Designing a minibinder against a bacterial SDR family oxidoreductase

Our target is a bacterial SDR family NAD(P)-dependent oxidoreductase: MVVIAGKAVLITGGNRGIGRALVEEALRRDASRVYLGTRAPVEHPDGRVTPLALGVTDREQIRRAVDAVESLDVLINNAGIALYDDLSDRRVIEQHLAVNLFGTYDVTQAFLPLLIRSGGAVVNNLSVNAFAPFPVIPAYSASKAALFNLTQSLRALLTEHGVSVHAVLTGPVDTDMSRDADSRGSVQLTV

Our starting design is a 64-residue minibinder: SIYIAGLTDPEERRRFVRAIREYAEENGINVVIRPADPSTVPEAMEDSLEILDEYGPDIVVFLI

Predicted complex (target, then binder):
Amino acid sequence: MVVIAGKAVLITGGNRGIGRALVEEALRRDASRVYLGTRAPVEHPDGRVTPLALGVTDREQIRRAVDAVESLDVLINNAGIALYDDLSDRRVIEQHLAVNLFGTYDVTQAFLPLLIRSGGAVVNNLSVNAFAPFPVIPAYSASKAALFNLTQSLRALLTEHGVSVHAVLTGPVDTDMSRDADSRGSVQLTV
Amino acid sequence: SIYIAGLTDPEERRRFVRAIREYAEENGINVVIRPADPSTVPEAMEDSLEILDEYGPDIVVFLI
């Protein structure tokens, strides 16, 4: 059971879409503190929300965010990218691995001491695309497959430390991604 | 094996559900599977907090 009421919750990528909905739901479930982790901090009108500068690929921001958090009960790894591609350029795969896999890993490792202290929980936003890749986002699908396997390994390894690990598999992808795909890489998590 | 291409196919969806349930049983883990509307995917993580609080599954799956 992952209890939200009276707890300190950190949400990465909490400024729009799924992340914004998660912040609002955590508040509705009576979280005592919601840390809103984004590359550029975003103010929130609720006094229980604390903006943090936390880009998941920025190790200095991660370090400073850990220093700013006194206690943590729930880490929600929601930050990610989903860019249109066709596997012709390995750099697109590297981008997805950097954010979706290694970014999640780095944030989780950095906050792990706090989570061990609280007997807390990690919740990873994954995708059914980890198992059923869509042809227009193969790099995204590969990164989520890697993250799913990592998440299951973490769950097994962290049990002895009193930390629970949870996977949320969402689907399907918005099929209108071709209209939004360009080299500027606007990040839209559609799954 | 958990590989599934095209979860919009009902047969492939049934195979995926079977595979994830077998994986869960073999490893002693809990799974909650819920239907999802494609237009509400951003809200799926919101619903996941309710499911995690009430049932505490190791894996939550939202399928169309």

The site on the target includes a strand from Val165 to Thr170, a helix carrying Ile18 through Arg29, the N-terminus, and a hydrophobic patch around Phe131. Every structure and outcome here is computed rather than measured.

1. For the F16L and D58A variant, the interface is predicted to bind worse. The edits remove an aromatic ring from the binder's first helix and a negative charge from a loop. Neither this variant nor the starting design can be placed reliably on the target, so contacts cannot tell us why. The start remains the running best.

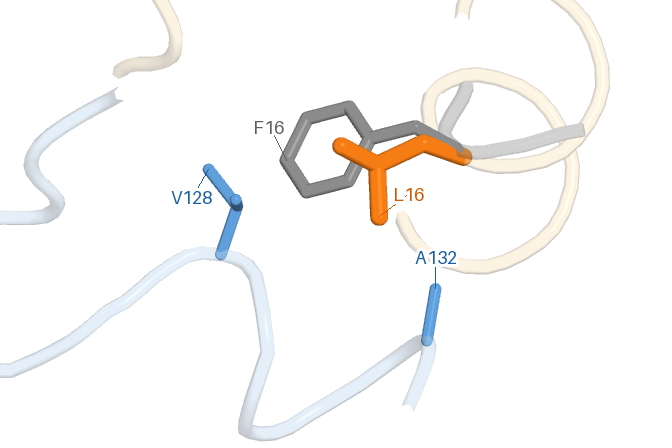
F16L, with the old binder laid onto the new pose, the old side chain gray, the new one orange, and target Val128 and Ala132 blue. Only one of the repeated predictions is pictured each time, with dashes for its possible hydrogen bonds; only those that persist from model to model count as bonds in the text.

2. Here's the takeaway for E46H and V60M: predicted binding holds about steady. The binder's second helix loses an acid and its second strand gains a longer side chain, but its placement is still uncertain. We keep neither edit.

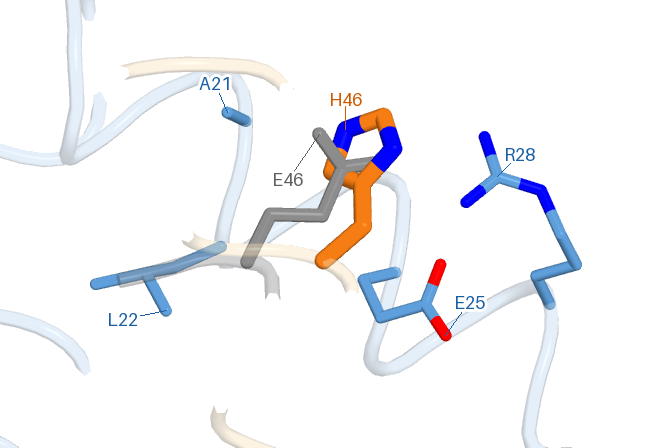
E46H with target Ala21, Leu22, Glu25 and Arg28.

3. In this binder, P38R and E46D hardly alter modelled binding. A rigid loop proline becomes a flexible, charged arginine, and the helix acid gets shorter. There are still no dependable contacts to read, and we stay with the start.

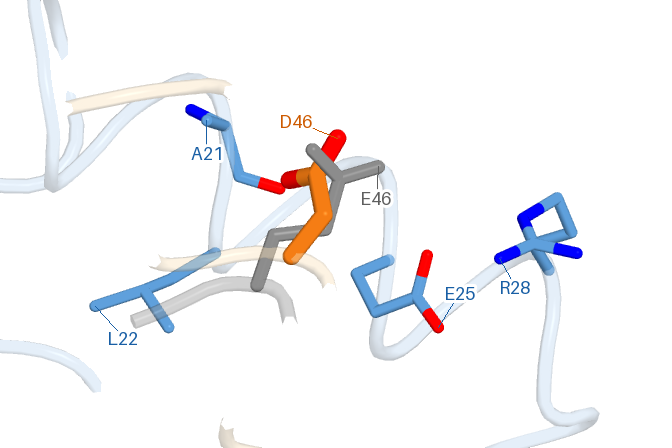
E46D with target Ala21, Leu22, Glu25 and Arg28.

4. For the Y23A variant, the interface is expected to bind worse. This single edit suggests that the tyrosine in the binder's first helix contributes something, though without a settled pose we cannot say whether to folding or to contact. The tyrosine stays.

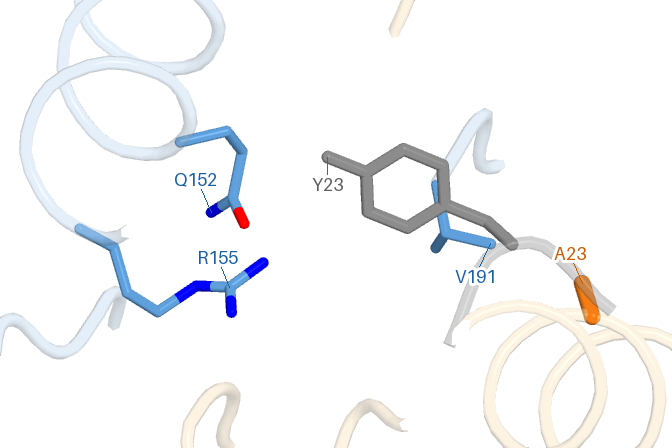
Y23A with target Gln152, Arg155 and Val191.

5. Here's the takeaway for I64Y: predicted binding improves. We now have a credible pose, in which the binder's last residue rests against target Gly171 and Pro172 and hydrogen bonds to the backbone of that glycine. Tyrosine offers a flat ring and a hydroxyl that isoleucine lacks, which may help anchor this end. This becomes the running best.

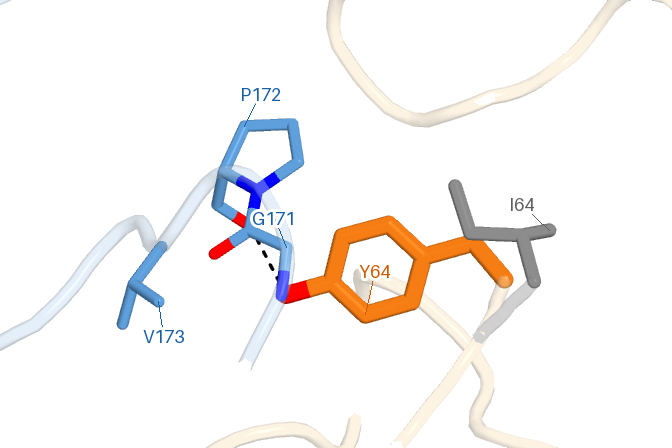
I64Y with target Gly171, Pro172 and Val173.

6. In this binder, I20M and P42T boost computed binding. Position 20, in the first helix, lies against target Phe131 before and after. In the second helix, proline grazes target Ala21, while threonine also brushes Gly17 and Ile18. The pose shifts, and binder Ile4 meets target Pro135. The gain may reflect that resettling, but we cannot assign it to either edit. Both carry forward.

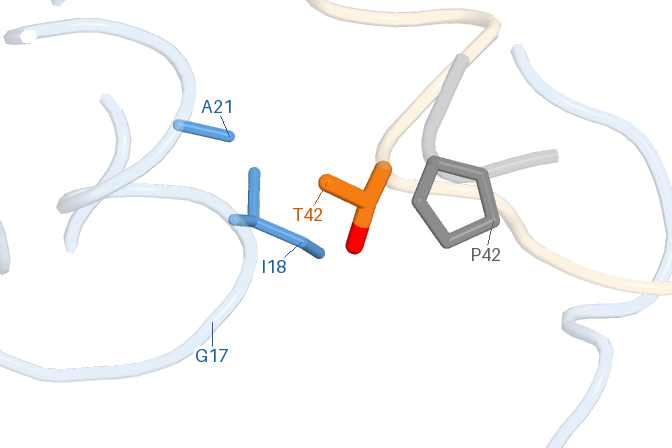
P42T with target Gly17, Ile18 and Ala21.

7. For the T40N and V41S variant, the interface is predicted to bind better. Loop position 40 makes no lasting target contact either way. Position 41, in the second helix, gives up packing against target Thr170 for glancing contact with Ile18 and Thr175. These contacts do not explain the improvement. Both edits join the running best.

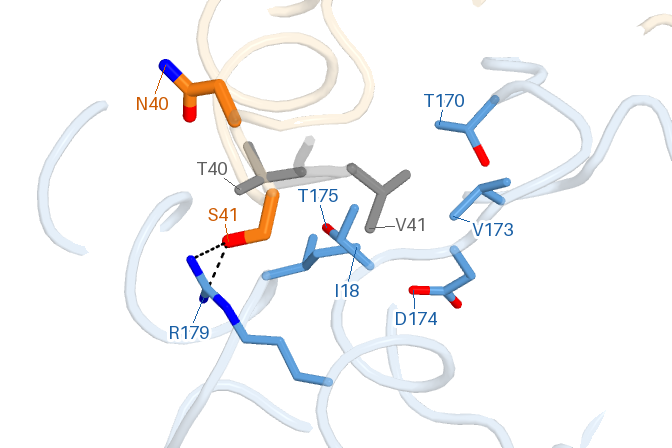
V41S and T40N with target Ile18, Thr170, Thr175 and nearby residues.

8. Here's the takeaway for F16N and L52M: modelled binding deteriorates sharply. The small, polar asparagine loses the phenylalanine's contact with target Phe131. In the second helix, binder Met52 keeps the backbone hydrogen bond to target Val2 and the packing against Val2 and His166, but loses Val123. Binder Glu46 also comes close to the like-charged target Glu25. Any of these could contribute, and both edits are dropped.

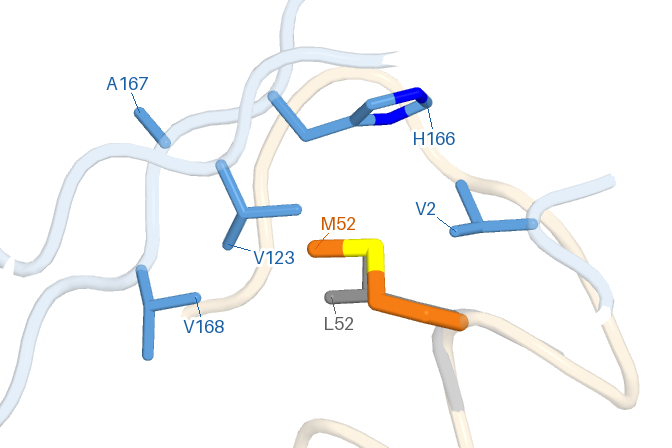
L52M with target Val2, Val123 and His166 through Val168.

9. In this binder, A5F, F16V, T42K and E50D greatly reduce predicted binding. Binder Phe5 packs against target Phe134, which alanine only grazes; position 42 moves from target Ala21 to Gly17; and binder Asp50 gains a salt bridge to target Arg29 while binder Asp53 loses its own. As in variant 8, position 16 lets go of target Phe131 and binder Glu46 approaches target Glu25. That makes these two changes suspects, though neither is isolated. Nothing carries forward.

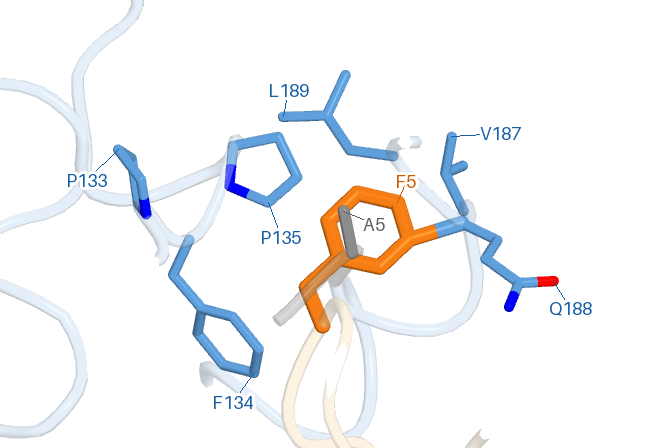
A5F with target Pro133, Phe134, Pro135 and nearby residues.

10. For the L7Q and F16Y variant, the interface is computed to bind better. Loop position 7 releases target Val128 and Ala132. Binder Tyr16 picks up both, keeps target Phe131, and hydrogen bonds to the Val128 backbone. Binder Ala19 and Tyr23 also reach target Phe131, and binder Leu49 meets target Ala26. A ring with a polar tip plausibly suits a greasy patch with exposed backbone, although the edits arrive together. We keep both.

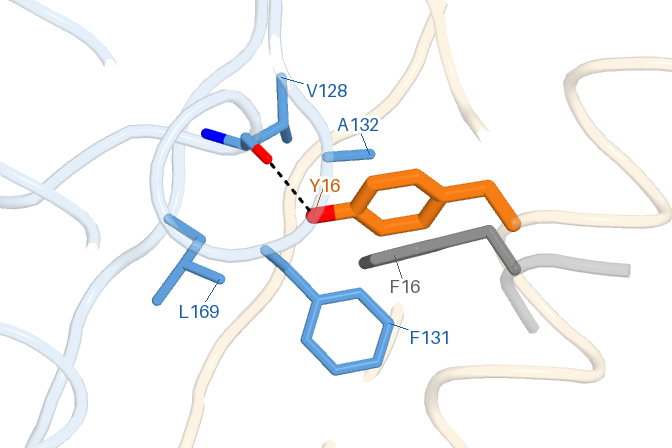
F16Y with target Val128, Phe131, Ala132 and Leu169.

11. Here's the takeaway for A19R: expected binding stays about level. Either side chain on the first helix touches target Phe131, so the added length and charge seem to buy little. Binder Tyr3 gains target Phe134 and Val136, while binder Ala5 loses Phe134. The running best is unchanged.

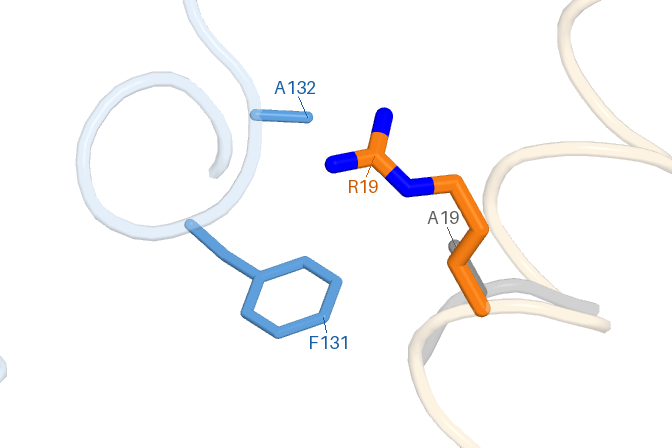
A19R with target Phe131 and Ala132.

12. In this binder, P57L and V60N severely reduce modelled binding. In the running best, the backbone of binder Pro57 hydrogen bonds to target His166, and binder Val60 pairs backbone to backbone with target Ala167 and Leu169. The variant has no reliable pose. Proline restrains a loop, and valine favors a strand more than asparagine does, so either edit might disturb the pairing. We keep neither.

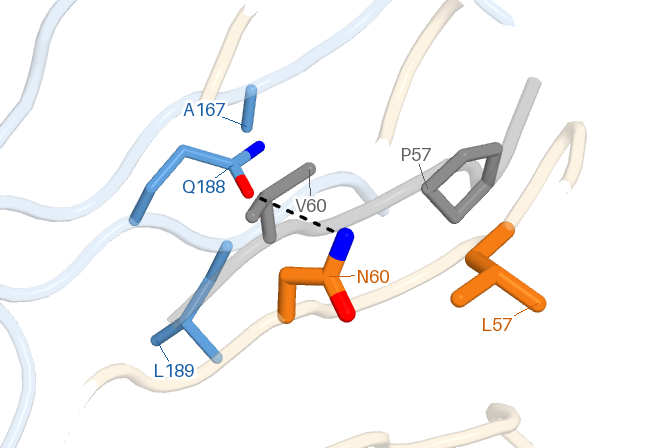
V60N and P57L with target Ala167, Gln188 and Leu189.

13. For the D58V and V61M variant, the interface is predicted to bind far worse. Beforehand, binder Asp58 lies against target Arg155 and shares a backbone hydrogen bond with Ala167, while binder Val61 touches target Leu169. Afterward, the placement is uncertain. Losing an acid beside arginine could be costly, as could losing a strand-favoring valine. Both edits are set aside.

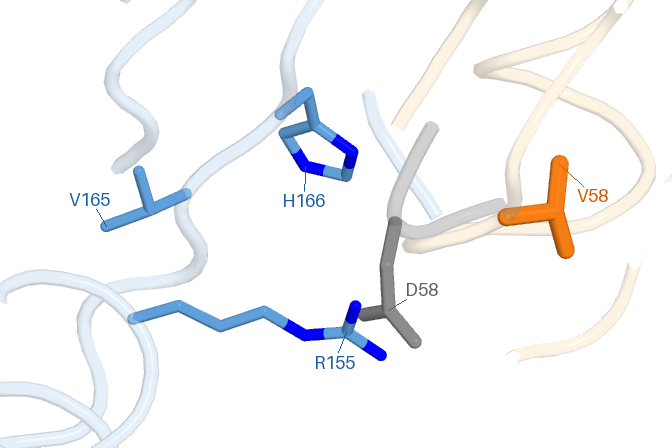
D58V with target Arg155, Val165 and His166.

14. Here's the takeaway for L49I, P57F, V60I and L63E: computed binding falls steeply. In the running best, binder Leu49 nestles against target Leu22, Glu25 and Ala26, binder Leu63 meets target Val128, and positions 57 and 60 bond to the target strand. No trustworthy pose survives. A charge facing hydrophobic surface, a beta-branched residue in a helix, or disturbed strand pairing could each be responsible. We drop all four edits.

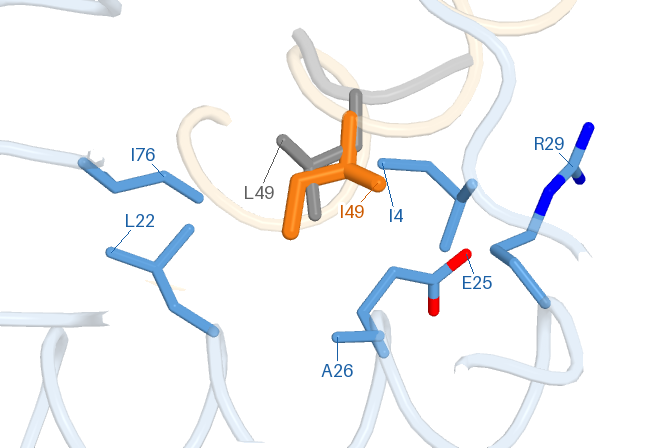
L49I with target Ile4, Leu22, Glu25, Ala26, Arg29 and Ile76.

15. In this binder, V17A, I29L, E46V and E54K boost predicted binding. Their own contacts hardly change: position 17 has no stable partner, loop position 29 stays on target Arg155, 46 on target Ala21 and Glu25, and 54 skims target Met1. Elsewhere, binder Thr42 trades target Ala21 for Ile18, binder Leu49 trades target Ala26 for Ile4, and binder Ala5 leaves target Phe134. The backbone of binder Asp58 gains a hydrogen bond to target Arg155. Valine at 46 may relieve repulsion from target Glu25, but the edit is not isolated, and removing that acid brings no gain in the poorly placed variant 2. All four carry forward.

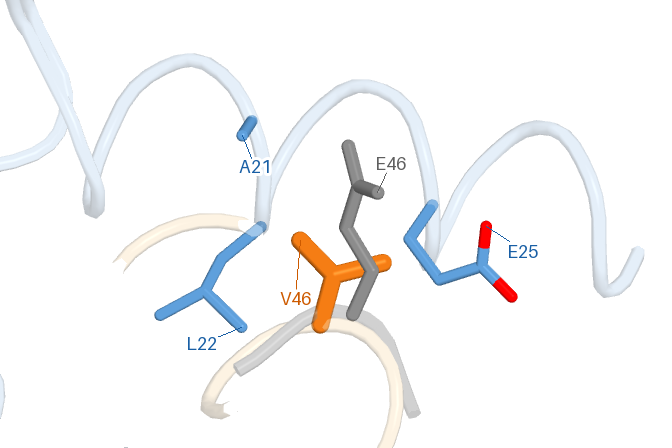
E46V with target Ala21, Leu22 and Glu25.

16. For the G56D variant, the interface is expected to bind about the same. The loop glycine lightly touches target Met1 and His166, whereas aspartate packs against Met1 and hydrogen bonds to its backbone. A bond to a potentially mobile chain end may be worth little. The glycine stays.

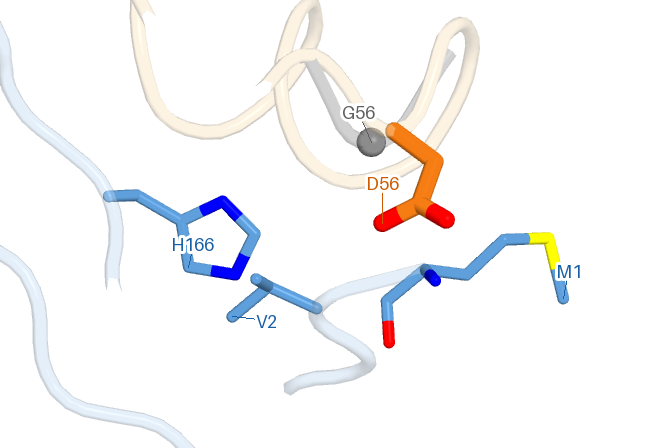
G56D with target Met1, Val2 and His166.

The overall best is variant 15, which has a confidently modelled interface and is predicted to bind far better than the start. It carries L7Q, F16Y, V17A, I20M, I29L, T40N, V41S, P42T, E46V, E54K and I64Y.

Here is its sequence: SIYIAGQTDPEERRRYARAMREYAEENGLNVVIRPADPSNSTEAMVDSLEILDKYGPDIVVFLY

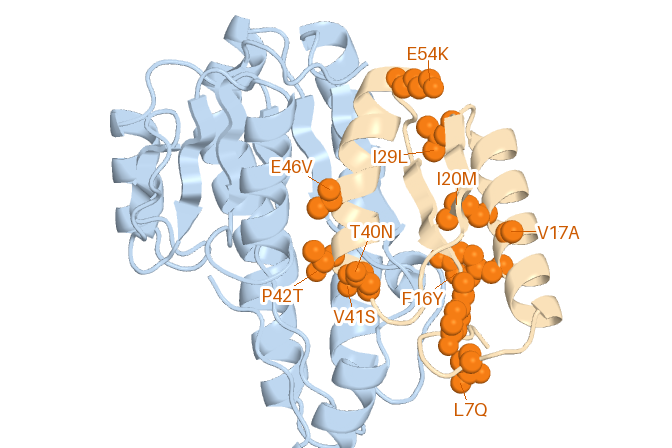
The final complex, with the target pale blue, the binder pale orange, and side chains that differ from the start as orange spheres.

So what does this target want? The predictions favor a binder strand that pairs with its own, using the backbone at binder positions 58, 60 and 62 to meet target Ala167, Leu169 and Gly171. They favor proline at 57, strand-forming hydrophobic residues from 59 to 62, an aspartate at 58 to form a salt bridge with target Arg155, and a tyrosine at 64 against target Pro172.

On the first helix, they favor an aromatic residue at 16, with binder Tyr16, Met20 and Tyr23 gathered around target Phe131. On the second, hydrophobic binder Met45, Leu49 and Leu52 cover target Ile18, Leu22, Ile4 and Val2, uncharged binder Val46 faces target Glu25, and acidic binder Asp53 pairs with target Arg29.

The predictions discourage shrinking the aromatics at binder positions 16 and 23, bringing an acid close to target Glu25, and disturbing binder residues 57 to 63. Most of that evidence comes from combined edits, so it speaks more firmly about regions than about single residues.